# Designing a minibinder against a Sel1 repeat protein

A phenylalanine on one target helix is surrounded by four aliphatic side chains of the starting binder. The target is a Sel1 repeat family protein from an Alphaproteobacteria bacterium, and the 88-residue binder lays its strands across the target's helices.

Target sequence: MHGKCLRRRRRRSRTGVGAHPAGKRGHMDIQAIHDHAVQVLAGKVPGTDRSAARALFAENAARGHVGSMVFLGIVLLDGVHGPQDIPAGVVWVRKAADAGHSEGEFLLGMCLAEGTGMERDLEQAIVWLRRAADKGHEEASFIFAELARRGHSDI

Starting binder: MKKKTIKLSNGTVVTVLERDGVVVVAFVSKVEGPLRLYAIVFDESPDGRFIKMRWVYVDNPEDVTDEDLLEIAEKYLEEAEKKAKKRR

Folding the sequences together gives this model.
């Protein structure tokens, strides 16, 4: 009577939420596709151009994979192995930040501080950097402290 | 020119360069995937404006030395100084 595993309960949220073709989960799940795209971006997949990583991240990000939103945002913001598209990059960085991904929060904070693809807003930059820092993003914590040290000079 | 090296609790090494009111902060990212080098330039003018954030992809992060970070930080410091002079 045991060993009947709950695998037969696949009907939970997938049937109720989105009309997502079940065939998409065939042989690679979303995380595996993300990990592959990271290897492609790093130049570690022989015979595959690094520029192919962008399409993989884009497809995965469209499926809600937050880590892929981060990487898609990065490659669009900086034109990494493909054309730069700052407006699109900011969209994906903001989506990742809104989902609570600490690297997305860090990147959105930096975009706000610099005014990349949006109006410069140092107060909001600090808010987002603090959120990333509170989640253990050490680099965000360092930059947050540097901004605080340097931003209190005028009165 | 002032140089400072700081090790964060996650092991990230941060190099800080300062010269003539321009500050560069450089480090190798610990974020998942290919490691990236950030070079963040502060202009210490009264408006507190950031200048640039740059990415450099690193195939072998273990091979990135403090000297490599310093060289990259110096490059961006020089670039920022040229930009500041042109604004005058």
């Amino acid at each position: 009577m045991h060993g009947k595993c709950l695998r037969r309960r696949r009907r939970r949220s997938r049937t109720g939420v989105g009309a997502h073709p079940a065939g998409k989960r065939g042989h690679m799940d979303i995380q595996a596709i993300h990990d592959h795209a990271v290897q492609v971006l790093a130049g570690k997949v022989p015979g595959t151009d690094r520029s192919a990583a962008r399409a993989l991240f884009a497809e995965n990000a469209a499926r809600g994979h937050v880590g892929s939103m981060v990487f898609l945002g990065i490659v669009l913001l900086d034109g990494v192995h493909g054309p730069q598209d700052i407006p699109a990059g900011v969209v994906w960085v903001r989506k990742a930040a809104d989902a609570g991904h600490s690297e997305g929060e860090f990147l959105l904070g930096m975009c706000l501080a610099e005014g990349t693809g949006m109006e410069r807003d140092l107060e909001q930059a600090i808010v987002w950097l603090r959120r990333a820092a509170d989640k253990g993003h050490e680099e965000a914590s360092f930059i947050f402290a540097e901004l605080a040290r340097r931003g209190h000079s005028d009165i | 020119m002032k140089k400072k090296t700081i090790k964060l609790s996650n092991g990230t090494v941060v190099t800080v360069l300062e010269r003539d009111g321009v500050v560069v902060v450089a480090f190798v990212s610990k974020v998942e995937g290919p490691l990236r080098l950030y070079a963040i330039v502060f202009d210490e003018s009264p408006d507190g404006r950031f200048i640039k954030m740059r990415w450099v992809y690193v195939d072998n992060p273990e091979d990135v030395t403090d000297e490599d970070l310093l060289e990259i930080a110096e490059k961006y410091l020089e670039e920022a100084e040229k930009k500041a002079k042109k604004r005058r």

All structures and binding effects here are computed predictions, not measurements. Each step swaps binder residues in the incumbent, the best design so far.

## Step 1: V31->Y

Problem: How does V31->Y look for binding?

Solution: Promising: predicted binding improves. On strand 3, valine touches only target E103. Tyrosine keeps that contact, reaches target V70, F71 and H101, and hydrogen-bonds to H101. Its larger ring and hydroxyl probably suit this partly polar patch. Y31 joins the incumbent.

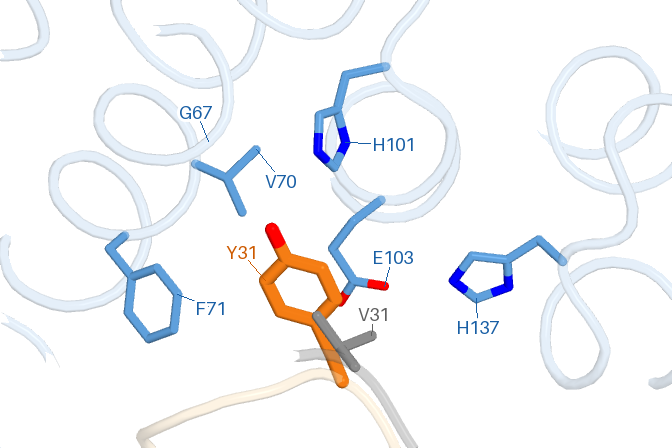
V31->Y near target V70, F71, H101 and E103, with the old side chain gray, the new one orange and target residues blue. Dashes in these pictures mark polar contacts in a single prediction; the description keeps to bonds found in a majority of the models.

## Step 2: I6->G/F42->M

Problem: True or false: I6->G/F42->M binds less tightly than the incumbent.

Solution: True, it is predicted to bind less tightly. Glycine on strand 1 gives up isoleucine's contact with target F142. On strand 4, phenylalanine spans target I143, E146, L147 and R150, whereas methionine keeps only L147. Either loss could be responsible.

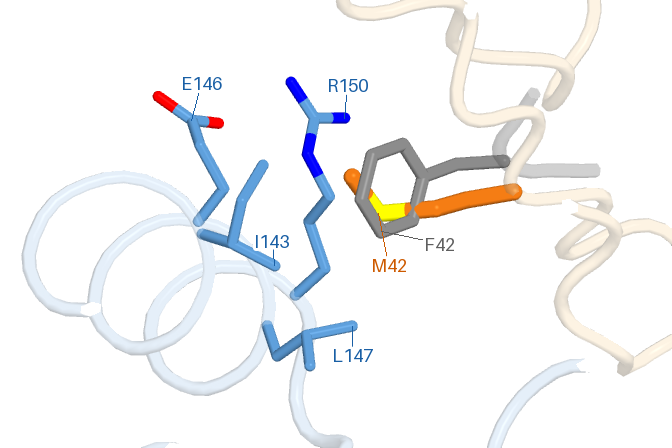
F42->M beside target I143, E146, L147 and R150.

## Step 3: R36->P

Problem: Does R36->P bind more tightly than the incumbent?

Solution: No, less tightly, by prediction. Both residues touch target I74, but proline cannot make arginine's salt bridge to target D78. It also lacks a backbone NH, which may unsettle strand 4.

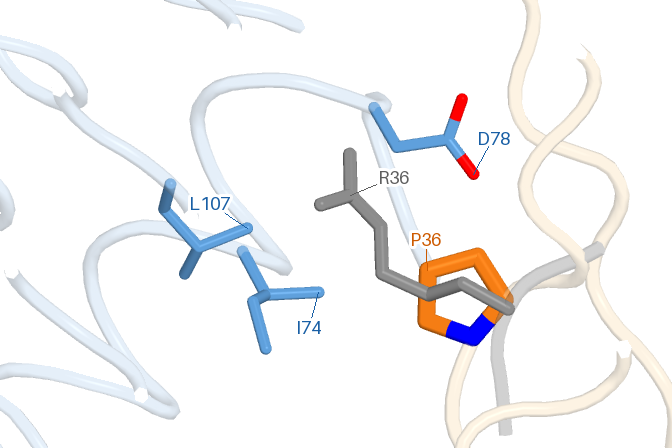
R36->P beside target I74, D78 and L107.

## Step 4: L8->M

Problem: What is the expected effect of L8->M on binding?

Solution: Binding is likely impaired. Both side chains lie against target E138, E139 and F142 from strand 1, so the local contacts do not explain the drop. Farther away, binder E44 and R49 lose contacts with target R150 and H152, respectively.

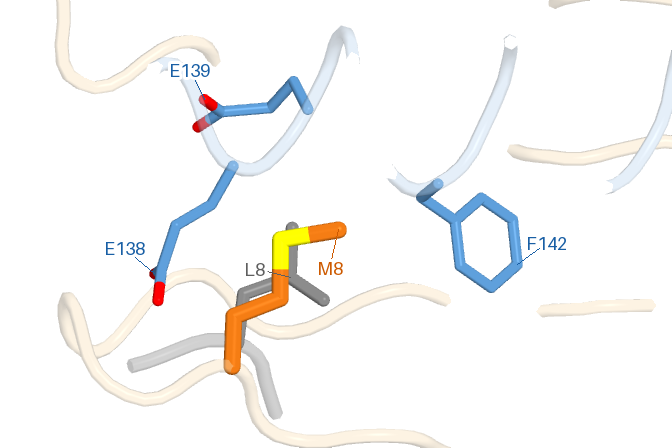
L8->M beside target E138, E139 and F142.

## Step 5: V14->A/D59->Q

Problem: How does V14->A/D59->Q look for binding?

Solution: Very poor; predicted binding deteriorates sharply. Alanine on strand 2 no longer holds target F142. In a binder loop, neutral glutamine trades aspartate's salt bridge with target R50 for a hydrogen bond to the backbone of target A42. Lost packing and lost charge pairing may both contribute.

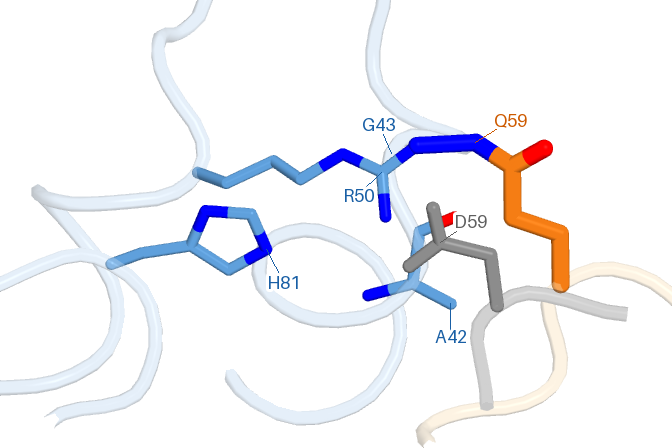
D59->Q near target A42, R50 and H81.

## Step 6: P34->S/Y38->K

Problem: True or false: P34->S/Y38->K weakens binding relative to the incumbent.

Solution: True, the model gives weaker binding. Both swaps lie on strand 4. Proline grazes target L41 and F71, while serine rests on F71 alone. Lysine retains tyrosine's contact with target F106 and adds a salt bridge to target E103. Even so, these hydrophobic neighbors may prefer less polar partners.

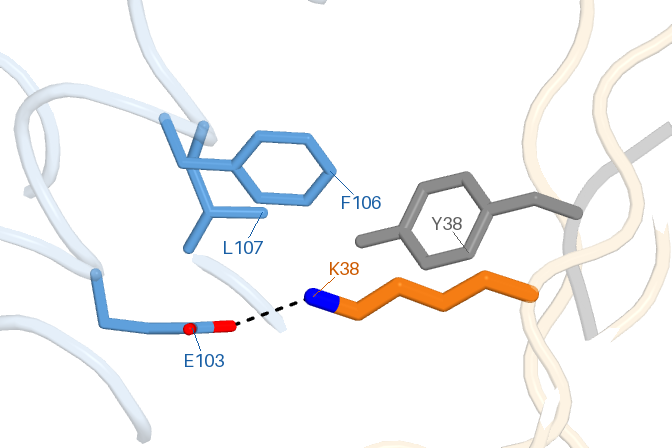
Y38->K beside target E103, F106 and L107.

## Step 7: E32->L/F42->L

Problem: Does E32->L/F42->L bind more tightly than the incumbent?

Solution: No, weaker binding is expected. In a binder loop, leucine 32 removes a negative charge near target D35 and touches target I74, but loses glutamate's hydrogen bond to target H34 and contact with target F71. Leucine 42 keeps only target R150 from phenylalanine's broad footprint. The two effects cannot be separated.

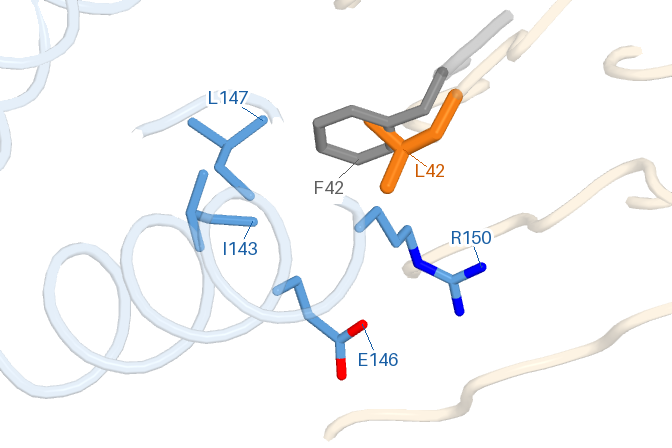
F42->L beside target I143, E146, L147 and R150.

## Step 8: P34->V/Y38->F

Problem: What binding outcome is expected for P34->V/Y38->F?

Solution: Binding is likely improved. Valine, a good strand former, settles against target L41 and F71, which proline only brushes. Phenylalanine stays on target F106 without tyrosine's hydroxyl, and binder Y57 gains a hydrogen bond to target D78. A better nonpolar fit is plausible, though the credit belongs to the pair. Both swaps are kept.

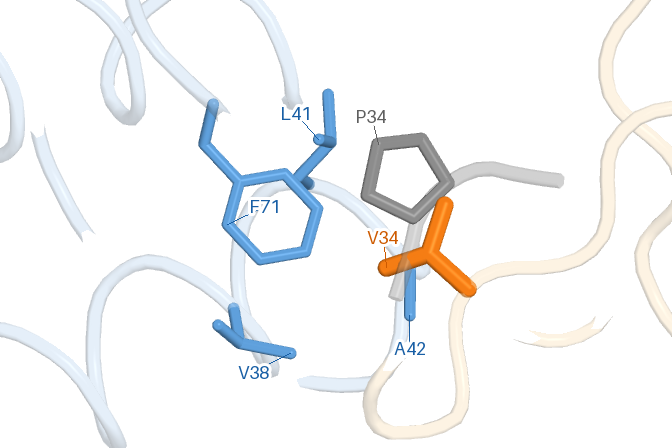
P34->V near target V38, L41, A42 and F71.

## Step 9: S29->L

Problem: How does S29->L look for binding?

Solution: Poor; computed binding deteriorates. Serine on strand 3 has no lasting target contact, while leucine reaches target F106 and E139. However, binder R36 switches its salt bridge from target E103 to D78, binder W55 leaves target I74, and binder Y57 loses its hydrogen bond to D78. The added bulk may disturb the surrounding fit.

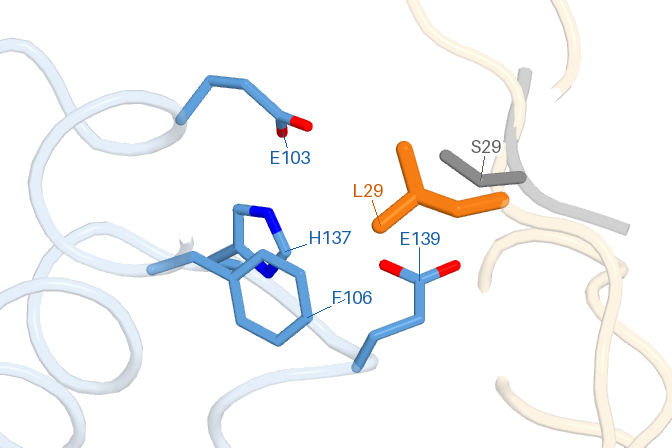
S29->L near target E103, F106, H137 and E139.

## Step 10: Y31->N

Problem: True or false: Y31->N binds less tightly than the incumbent.

Solution: True, according to the prediction. Asparagine still touches target F71 and E103, but loses target V70 and H101, including the hydrogen bond. Like valine, it seems too short to cover this patch.

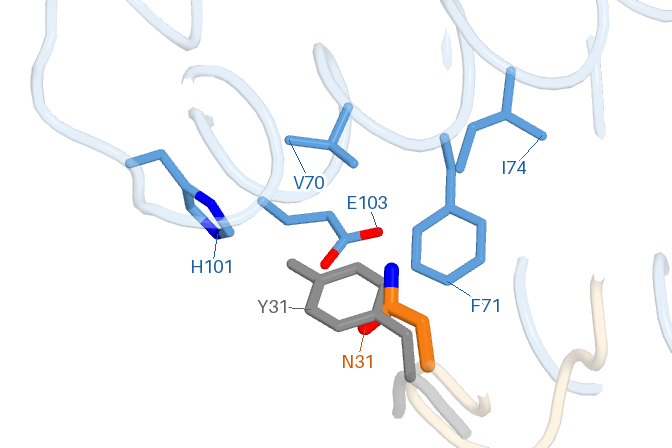
Y31->N beside target V70, F71, H101 and E103.

## Step 11: K4->R/R49->I

Problem: Does K4->R/R49->I bind more tightly than the incumbent?

Solution: Yes, it is modelled to bind more tightly. On strand 1, lysine has no stable partner, but arginine forms a salt bridge with target E146, despite target R149 nearby. On strand 5, arginine 49 skims target R120, R150 and G151, whereas isoleucine rests on target H152. Binder E44 also gains a hydrogen bond to H152. The new bridge may help, as may removing a positive charge near target arginines. Both swaps carry forward.

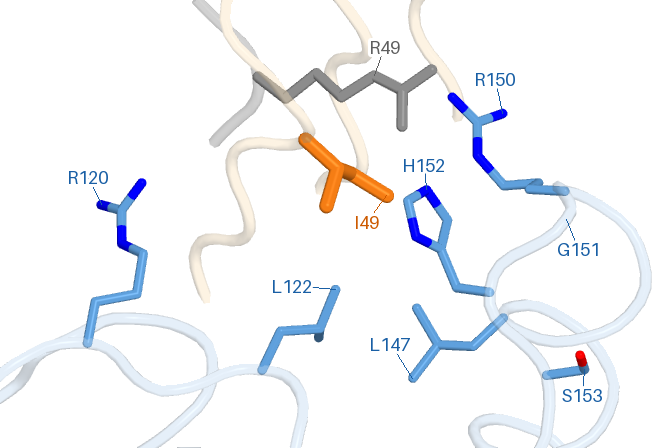
R49->I near target R120, R150, G151 and H152.

## Step 12: I6->V/W55->R

Problem: How is I6->V/W55->R expected to compare with the incumbent?

Solution: Binding is likely impaired. Valine preserves isoleucine's contact with target F142. On strand 5, tryptophan covers target I74, L77, D78 and L107 and hydrogen-bonds to D78. Arginine retains only D78, through a salt bridge. The lost hydrophobic cover is the likelier cause, though this pair cannot establish it.

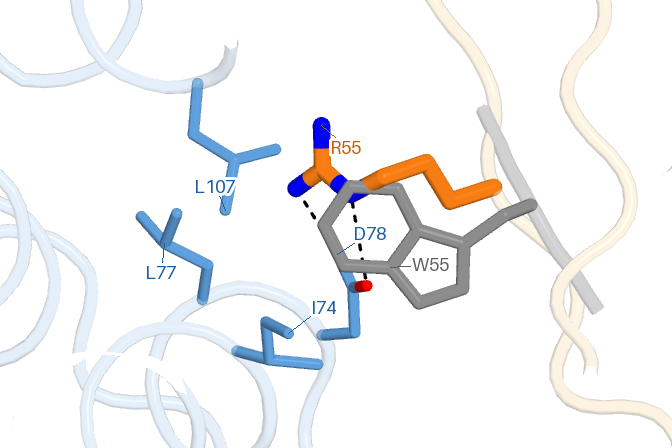
W55->R beside target I74, L77, D78 and L107.

## Step 13: S9->A/R36->W

Problem: How does S9->A/R36->W look for binding?

Solution: Very poor; predicted binding falls steeply. Alanine in a binder loop drops serine's hydrogen bond to target E138. Tryptophan 36 lies on target I74 and D78 but forfeits arginine's salt bridge to target E103. It may also crowd binder W55, which loses its hydrogen bond to D78 and its contact with target L107. Neither swap can be blamed alone.

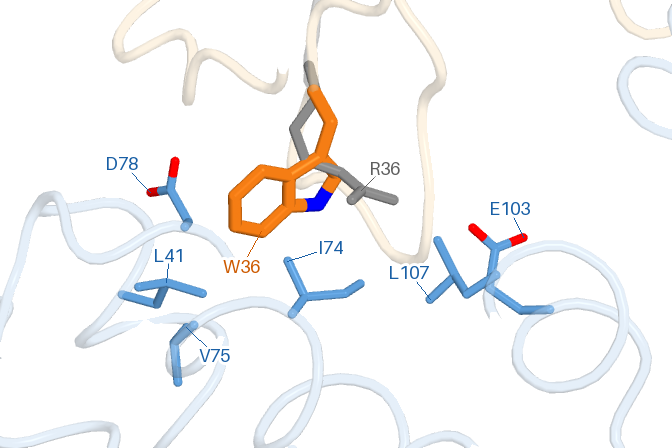
R36->W near target I74, D78, E103 and L107.

## Step 14: W55->R

Problem: True or false: W55->R alone binds less tightly than the incumbent.

Solution: True, predicted binding is weaker, so this swap is harmful even without I6->V. Arginine again pairs with target D78 while abandoning I74, L77 and L107, and binder Y57 loses target D78 and H81. A salt bridge apparently cannot replace the indole's broad surface.

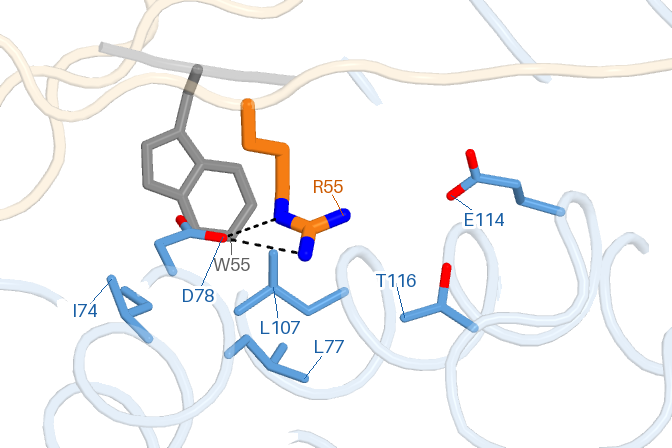
W55->R alone, near target I74, L77, D78 and L107.

## Step 15: M53->Y

Problem: Does M53->Y bind more tightly than the incumbent?

Solution: No, about as tightly, by prediction. On strand 5, both residues touch target M110 and share a backbone hydrogen bond with target E114. Tyrosine adds packing on E114 and a hydrogen bond to target T116, with no evident benefit. The incumbent keeps M53.

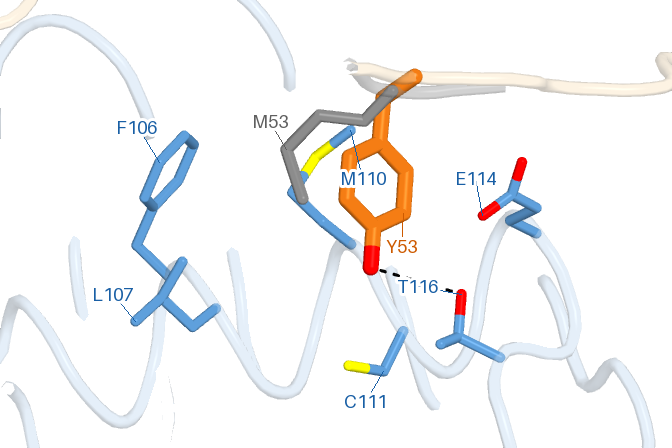
M53->Y near target M110, E114 and T116.

## The resulting design

The best design carries K4->R/V31->Y/P34->V/Y38->F/R49->I. It is predicted to bind far better than the start, with a confidently modelled interface.

Final binder: MKKRTIKLSNGTVVTVLERDGVVVVAFVSKYEGVLRLFAIVFDESPDGIFIKMRWVYVDNPEDVTDEDLLEIAEKYLEEAEKKAKKRR

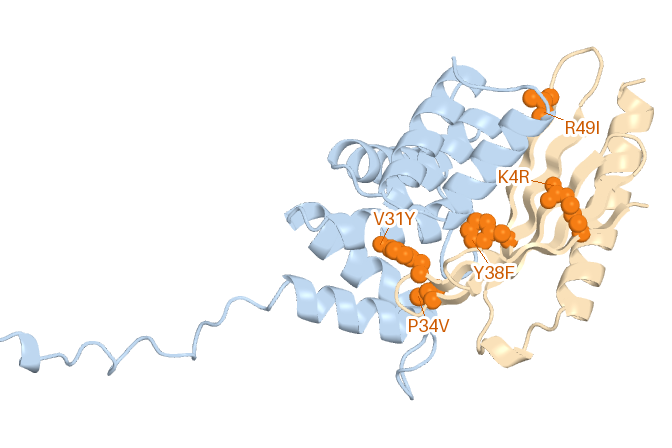
The final complex, with the target pale blue, the binder pale orange and side chains that differ from the start as orange spheres.

## What this target wants

The predictions favor broad hydrophobic cover, with polar groups that meet specific partners. The clearest cases, each isolated by single swaps, are binder Y31 reaching target V70, F71 and H101; binder W55 covering target I74, L77, D78 and L107; and binder R36 beside acidic target E103 and D78. Binder position 8 prefers leucine to methionine, while 53 accepts methionine or tyrosine.

Paired swaps give softer support for aliphatic binder residues at 6 and 14 around target F142, V34 on target L41 and F71, F38 on target F106, F42 on target I143 and L147, and I49 on target H152. They likewise favor binder R4, S9 and D59 opposite target E146, E138 and R50, respectively.

The predictions argue against shrinking the aromatic anchors, trading hydrophobic cover for a salt bridge, placing proline at binder position 36, or adding leucine's bulk at binder position 29.